# Mutating a minibinder against a dUTP diphosphatase

The target, dUTP diphosphatase from a Clostridiales bacterium: MRKFEVVKNEFLKYGVDPKDLKKPYRATKHAVCYDCFSPIDITIAPESTELVFINFKAYCNSDEGYILASTSGLGKKGIILANGIGIIESDYADNETNDGNIGFLLHNLNKTPYEVKAGDKIGQIFFFKFLTVDDDVESQTIRKGGFGSTDKK

The starting minibinder, 65 residues long: MAIKFYSPNGSVVVTVYKAEDGKYYVALSPRNKNVPQEEFKRSYEESKKLKADLEELIKLLEEAQ

Backbone model:
Amino acid sequence: MRKFEVVKNEFLKYGVDPKDLKKPYRATKHAVCYDCFSPIDITIAPESTELVFINFKAYCNSDEGYILASTSGLGKKGIILANGIGIIESDYADNETNDGNIGFLLHNLNKTPYEVKAGDKIGQIFFFKFLTVDDDVESQTIRKGGFGSTDKK
Amino acid sequence: MAIKFYSPNGSVVVTVYKAEDGKYYVALSPRNKNVPQEEFKRSYEESKKLKADLEELIKLLEEAQ
């Protein structure tokens, strides 16, 4: 099952009304990606990074993940994802820390500020199926939290 | 050089800074503070107003040159 869902009320960011949120969608019939939108106005200072949450989580199957990517339009404006792409596993959804709230880590390459308006596209998402090596040893570790919760091993 | 104006609960900051082009700009930025959503909304709206006022002040000062 794959779907986008507004995060639980206690994990909403920016004090926005959930009814005003713009759900990710594919812009054209053959689009690969779902466009994602900022809930509020944010300024990204020159040569600086801001983490912008969209207030949606995404569900996918356990043999699937999704990628957070920038867009060509943002790239032309000098805005990139600081981490290149985000690779998100199926167990990010419903995590204890942020409920799976999707965040884009936007970096402004310009020497002047970049203004994000509420409703502006800040990135895109596509789903993928992944393969494992033939001698794979399945971990029994279960994710508990959000960002970087497994990085400390 | 930058001057920062924090909302009382610290959840929003307005920054006035000089960019490399020699001009002053105003940035409106949320901070990762655990505050009730209604308190964030109030701080955000007040900070948007402050940003607009600071931008008008910068414009007036630039026109006086």
């Amino acid at each position: 099952m794959r779907k986008f869902e507004v995060v639980k009320n206690e994990f909403l960011k920016y004090g926005v009304d959930p009814k005003d949120l713009k759900k990710p969608y594919r812009a054209t019939k053959h689009a690969v990606c779902y466009d994602c939108f900022s809930p509020i106005d944010i300024t990204i200072a020159p040569e600086s990074t801001e983490l912008v949450f969209i207030n949606f989580k995404a569900y996918c199957n356990s043999d699937e993940g999704y990628i957070l990517a920038s867009t060509s339009g943002l790239g032309k404006k000098g805005i990139i994802l600081a981490n290149g792409i985000g690779i998100i596993e199926s167990d990010y959804a419903d995590n204890e820390t942020n409920d799976g709230n999707i965040g884009f880590l936007l970096h402004n390459l310009n020497k002047t500020p970049y203004e994000v308006k509420a409703g502006d596209k800040i990135g895109q998402i596509f789903f993928f199926k992944f393969l494992t090596v033939d001698d794979d040893v399945e971990s029994q570790t279960i994710r508990k939290g959000g960002f970087g919760s497994t990085d400390k091993k | 050089m930058a001057i920062k104006f924090y909302s009382p609960n610290g959840s929003v900051v307005v920054t006035v800074y000089k960019a490399e082009d020699g001009k002053y700009y105003v940035a409106l930025s949320p901070r990762n503070k655990n505050v009730p959503q209604e308190e964030f909304k109030r701080s955000y709206e007040e900070s948007k107003k402050l940003k607009a006022d600071l931008e008008e002040l910068i414009k007036l000062l630039e026109e006086a040159q």

At the site, the binder's third strand pairs with the target backbone at T43. Binder Y17 and Y25 lie against a target patch formed by P46, T112 and P113, while the binder's helix runs past target L12, Y14, G15, I40 and D41.

All structures and binding changes here are computed predictions, not measurements. Each mutant is made from, and compared with, the parent sequence, meaning the best design so far.

## A27->T/Q37->N

What is the verdict on A27->T/Q37->N?

Detrimental, by prediction. In the parent, binder strand residue A27 rests against target T43, and helix residue Q37 hydrogen-bonds to the backbone of target N9, L12 and G15. Threonine adds a branch, and asparagine shortens the amide's reach. The mutant has no reliable docked structure, and this pair alone cannot show which mutation is responsible.

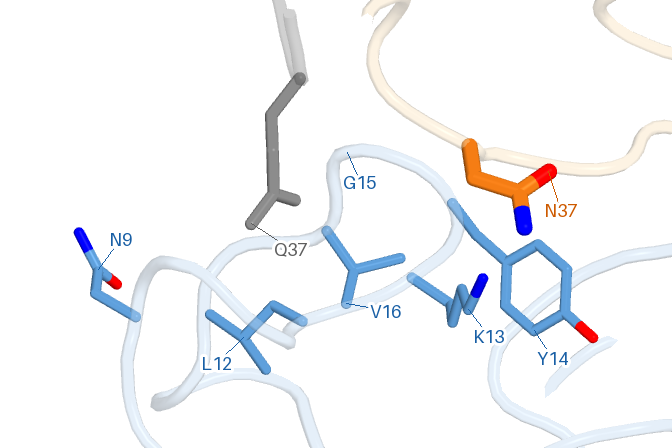
Q37->N is laid onto the parent's pose near target N9, L12 and G15, with the old side chain gray, the new one orange and target residues blue. Dashes in these pictures mark polar contacts in a single prediction; the text counts only contacts that most of the models share.

## P30->G

Should P30->G worry a designer or reassure one?

It is a worry, as binding is predicted to worsen. Binder P30, on the third strand, nestles against target Y14 and I42. Glycine removes that nonpolar surface and loosens the backbone, either of which could explain why the mutant finds no convincing placement.

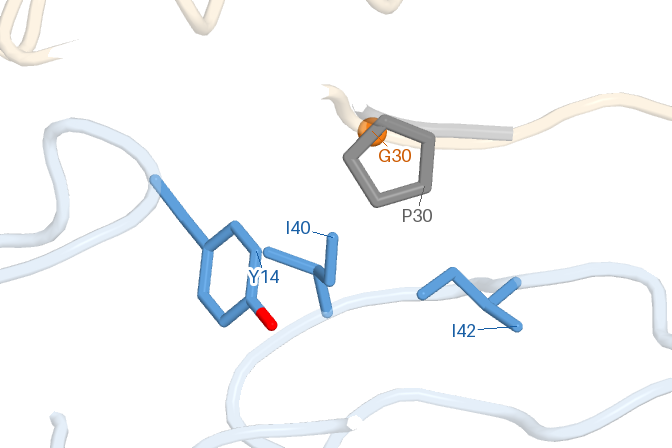
P30->G is shown with target Y14, I40 and I42.

## Q37->N

How would you judge Q37->N on its own?

Neutral, with predicted binding about flat. The shorter side chain still touches target G15, but gives up the backbone hydrogen bonds and the contact with target L12. Those seem dispensable, so the earlier double mutant probably suffers from A27->T, alone or in combination.

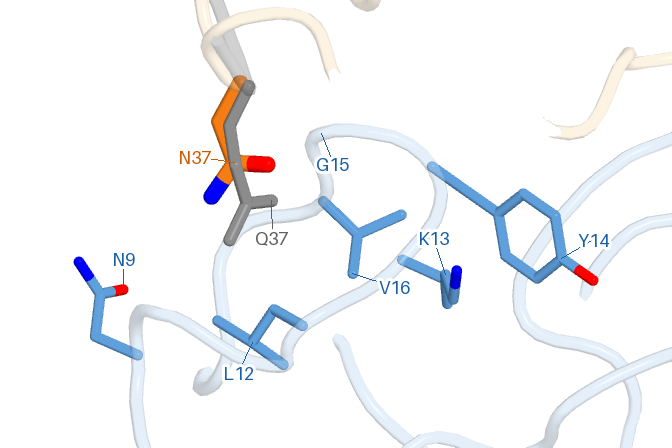
Q37->N is shown with target N9 and the stretch from L12 to V16.

## A19->D

Is A19->D worth pursuing?

Not for binding, which is predicted to stay much the same. Position 19, on the binder's second strand, only grazes target K111 as either residue. Aspartate could complement the lysine's charge, but no salt bridge forms. Binder Q37 also loses its hydrogen bond to target L12.

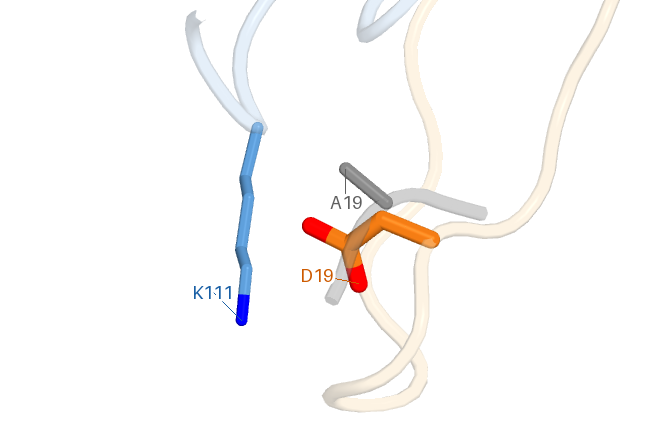
A19->D is shown with target K111.

## Y44->M

How does Y44->M affect the favourability of binding?

It is largely unaffected in the model. Y44, on the binder's helix, leans on target I40 and hydrogen-bonds to the backbone of target D41, whereas methionine only brushes D41.

Binder L28 and K48 gain packing against target D41, and binder F40 against target G15. Meanwhile, binder S29, P30 and N32 lose contacts with target E50, Y14 and K13, respectively. The gains may offset the losses around a side chain that remains hydrophobic.

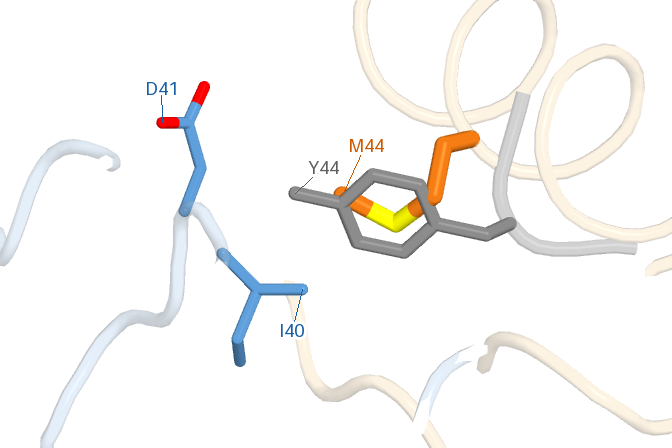
Y44->M is shown with target I40 and D41.

## Y44->K

Does Y44->K help or hurt binding?

It is predicted to hurt. Lysine might seem a natural partner for target D41, but the tyrosine it replaces bonds to that residue's backbone and covers target I40. No dependable complex emerges, suggesting that a charged tip suits this spot less well than tyrosine or methionine.

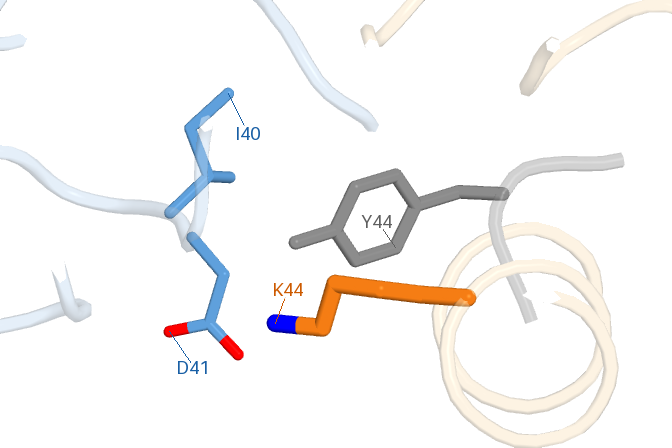
Y44->K is shown with target I40 and D41.

## R31->K

What is the verdict on R31->K?

Neutral, according to the prediction. Binder loop residue R31 forms a salt bridge with target E50, which the shorter lysine scarcely reaches. Binder Q37 also loses its hydrogen bonds to target L12 and G15 and its packing on G15. The salt bridge appears to contribute little.

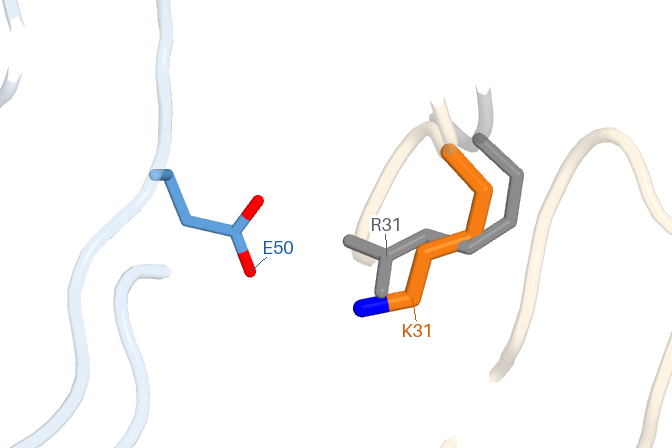
R31->K is shown with target E50.

## A27->Q

Is A27->Q reassuring or a cause for concern?

It is a concern, with weaker binding expected. Binder A27 sits against target T43, right beside the strand pairing, and with glutamine the binder has no trustworthy pose. Together with the A27->T double mutant, this suggests there is little room for a larger, polar side chain.

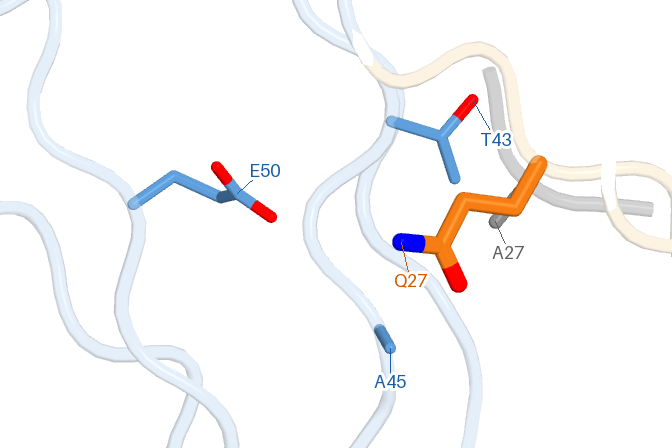
A27->Q is shown with target T43, A45 and E50.

## Y44->Q

What verdict would you give Y44->Q?

Unfavourable, as predicted binding goes down. Glutamine can hydrogen-bond, but lacks the ring that binder Y44 sets against target I40, and the mutant does not dock convincingly. Since similarly sized methionine is tolerated, hydrophobic character probably matters more here than the hydrogen bond.

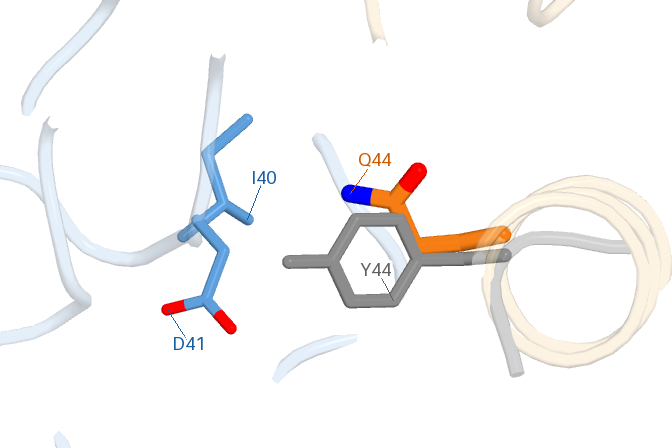
Y44->Q is shown with target I40 and D41.

## L28->M

Is the L28->M mutant worth pursuing?

Yes, it is predicted to bind better. Binder residue 28 keeps its backbone hydrogen bonding with target T43, and methionine adds packing against target D41. The flexible, unbranched chain plausibly reaches that surface more easily than leucine. The gain comes despite binder Q37 losing its hydrogen bonds to target L12 and G15. L28->M joins the parent sequence.

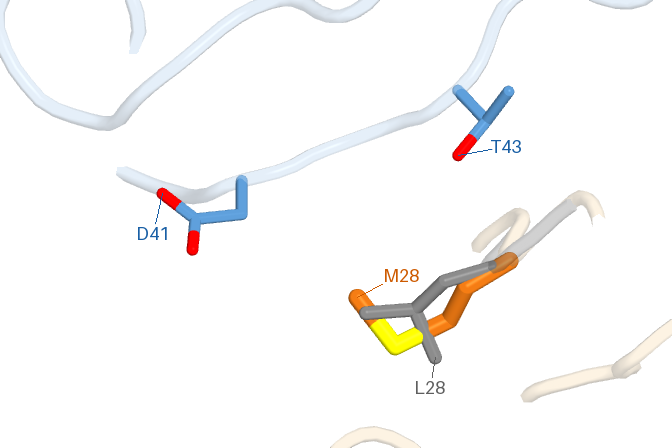
L28->M is shown with target D41 and T43.

## Y17->F

What does Y17->F do to the favourability of binding?

It rises sharply in the model. In the current parent, Y17 on the binder's second strand contacts target P46, while phenylalanine lies against both P46 and P113. Removing the hydroxyl may let the ring settle on these nonpolar prolines without burying a polar group. However, the starting design's tyrosine also touches both, so contacts alone do not explain the size of the gain. Y17->F is carried forward.

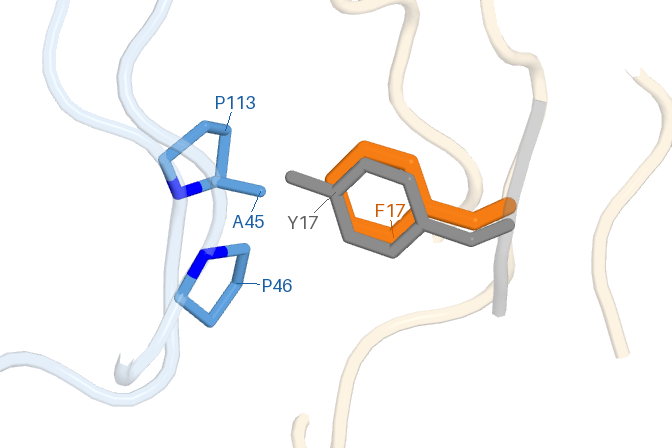
Y17->F is shown with target A45, P46 and P113.

## Y44->K in the updated parent

Does Y44->K hurt or help when M28 and F17 are present?

It hurts badly, by prediction. Binder Y44 now packs against both target I40 and D41 and retains its hydrogen bond to the D41 backbone. Lysine again leaves no credible complex, so the gains elsewhere do not appear to make up for a charge here.

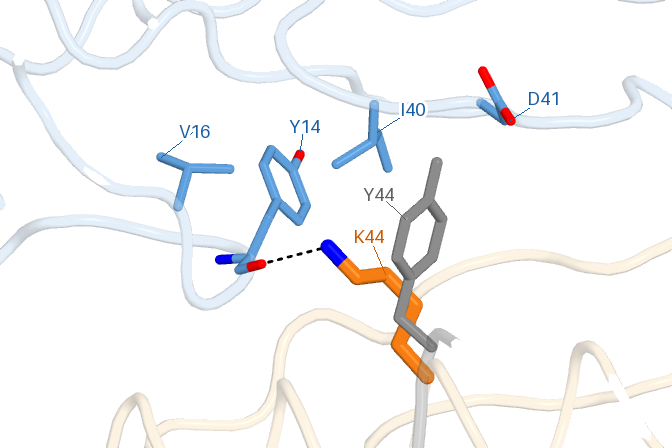
Y44->K is shown with target Y14, V16, I40 and D41.

## A64->L

What is the verdict on A64->L?

Neutral, with computed binding about level. Position 64 lies at the far end of the binder's helix, where neither residue makes lasting contact with the target. The extra hydrophobic bulk has no target surface to cover.

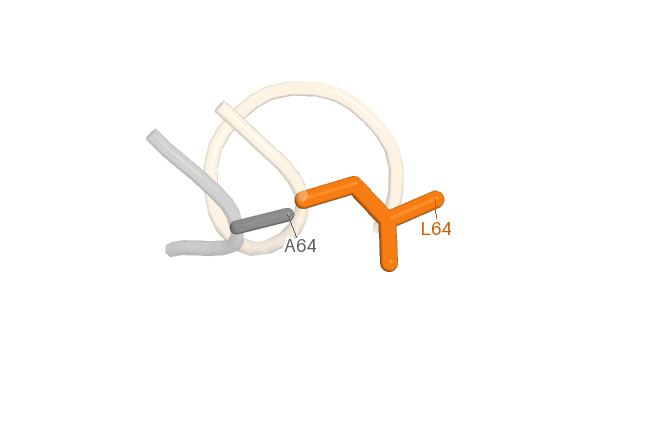
A64->L is shown, with no target residue close enough to be drawn.

## P30->K/R31->Q

Should a designer welcome P30->K/R31->Q or be wary of it?

Be wary, because binding is predicted to be far worse. Binder K30 keeps proline's contacts with target Y14 and I42 but loses target I40. It adds a salt bridge to target E50 and a hydrogen bond to the backbone of target L51. Binder Q31 gives up arginine's bridge to E50 and makes no stable contact.

Binder S29 also loses its hydrogen bonds to target T43 and E50, and binder Q37 shifts from target G15 toward K13 and Y14. A charge beside nonpolar residues may be costly, but the two mutations' effects cannot be separated.

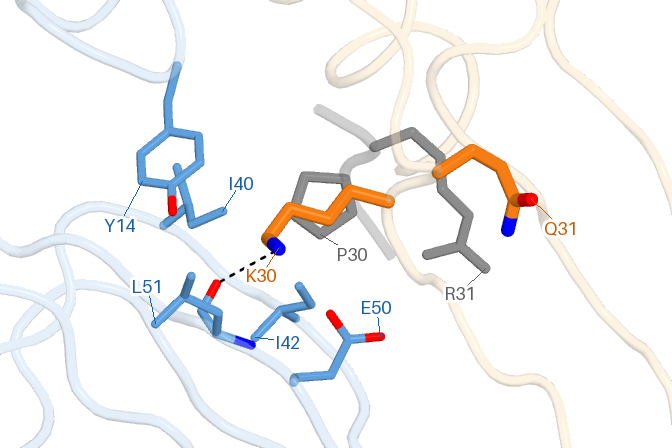
P30->K/R31->Q is shown with target Y14, I40, I42, E50 and L51.

## R42->K

How would you rate R42->K for binding?

Neutral, as predicted binding hardly moves. This binder helix position has no persistent target contact before or after the mutation, and its positive charge is preserved.

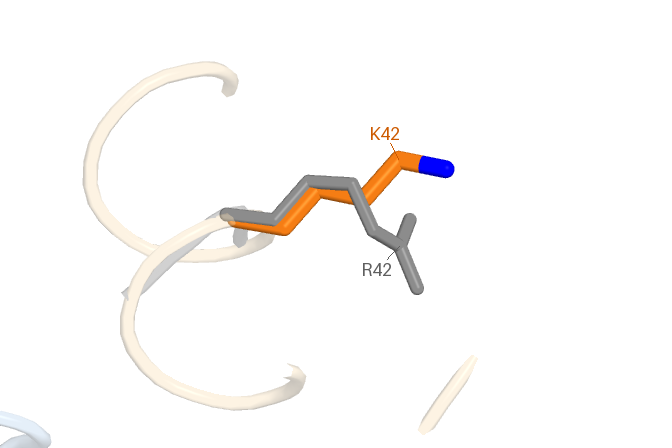
R42->K is shown, with no target residue near enough to appear.

## K41->H

Is K41->H worth taking further?

No, it is predicted to bind much worse. K41, on the binder's helix, only skims target G15, yet the histidine mutant cannot be placed with confidence. So slight a contact does not explain the drop, though a rigid ring may fit poorly where a flexible lysine can bend away.

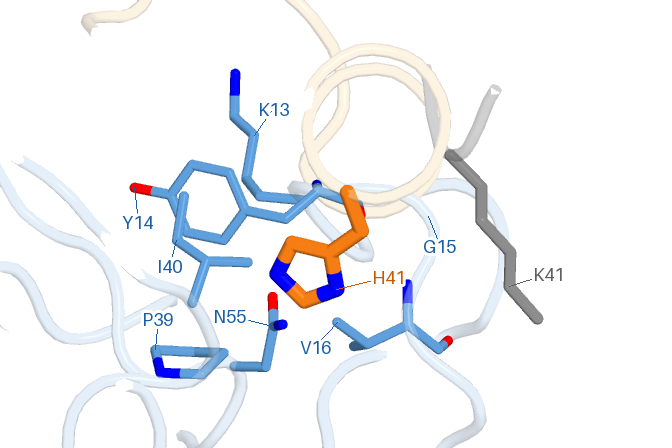
K41->H is laid onto the parent's pose near target K13, Y14, G15, V16 and I40.

## P30->V/K33->P

How is the favourability of binding affected by P30->V/K33->P?

It goes up in the prediction. Binder V30 keeps nonpolar contact with target Y14 and I42, though not I40. In the following binder loop, K33 has no regular partner, while P33 lightly touches target K13, Y14 and F53. Binder N34 gains a hydrogen bond to target K13, even as binder S29 and R31 lose their bonds to target E50, and S29 its bond to target T43.

Valine suits a strand and proline may steady the loop, but neither can be credited alone. Both are kept.

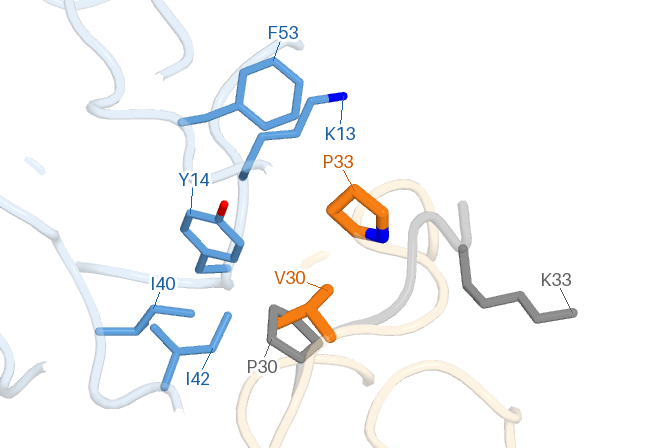
P30->V/K33->P is shown with target K13, Y14, I40, I42 and F53.

## The resulting design

The best design carries Y17->F/L28->M/P30->V/K33->P. It has a confidently modelled interface and is predicted to bind far better than the start.

Its sequence: MAIKFYSPNGSVVVTVFKAEDGKYYVAMSVRNPNVPQEEFKRSYEESKKLKADLEELIKLLEEAQ

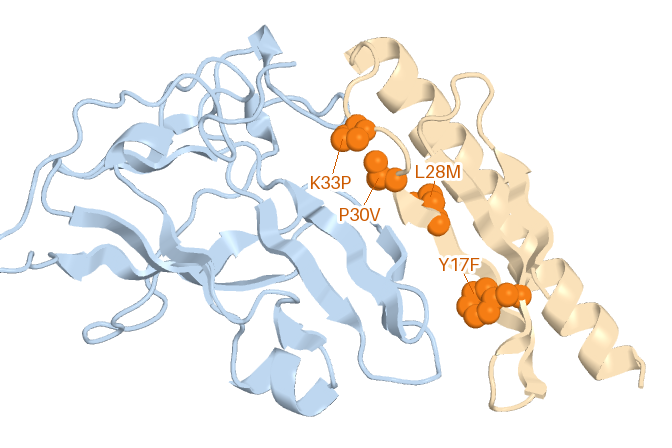
The whole final complex shows the target in pale blue and the binder in pale orange, with side chains that differ from the start as orange spheres.

## What this target wants

The predictions favour close nonpolar packing around a strand paired with target T43. On the binder, that means phenylalanine at 17 against target P46 and P113, a small alanine at 27, and methionine at 28 reaching target D41. Position 30 does well with a compact nonpolar residue against target Y14 and I42, best as valine together with P33. Position 44 favours tyrosine beside target I40 and D41, with methionine tolerated in the starting design.

Binder Y25 and F40 also pack against the target, and binder E20, K48 and K51 form salt bridges with target K111, D41 and E115, though none of these positions is tested. The polar contacts of binder R31 and Q37 appear negotiable, and the substitutions at 19, 42 and 64 make little predicted difference.

The predictions argue against larger polar residues at 27, glycine at 30, the K30/Q31 pair, histidine at 41, and lysine or glutamine at 44.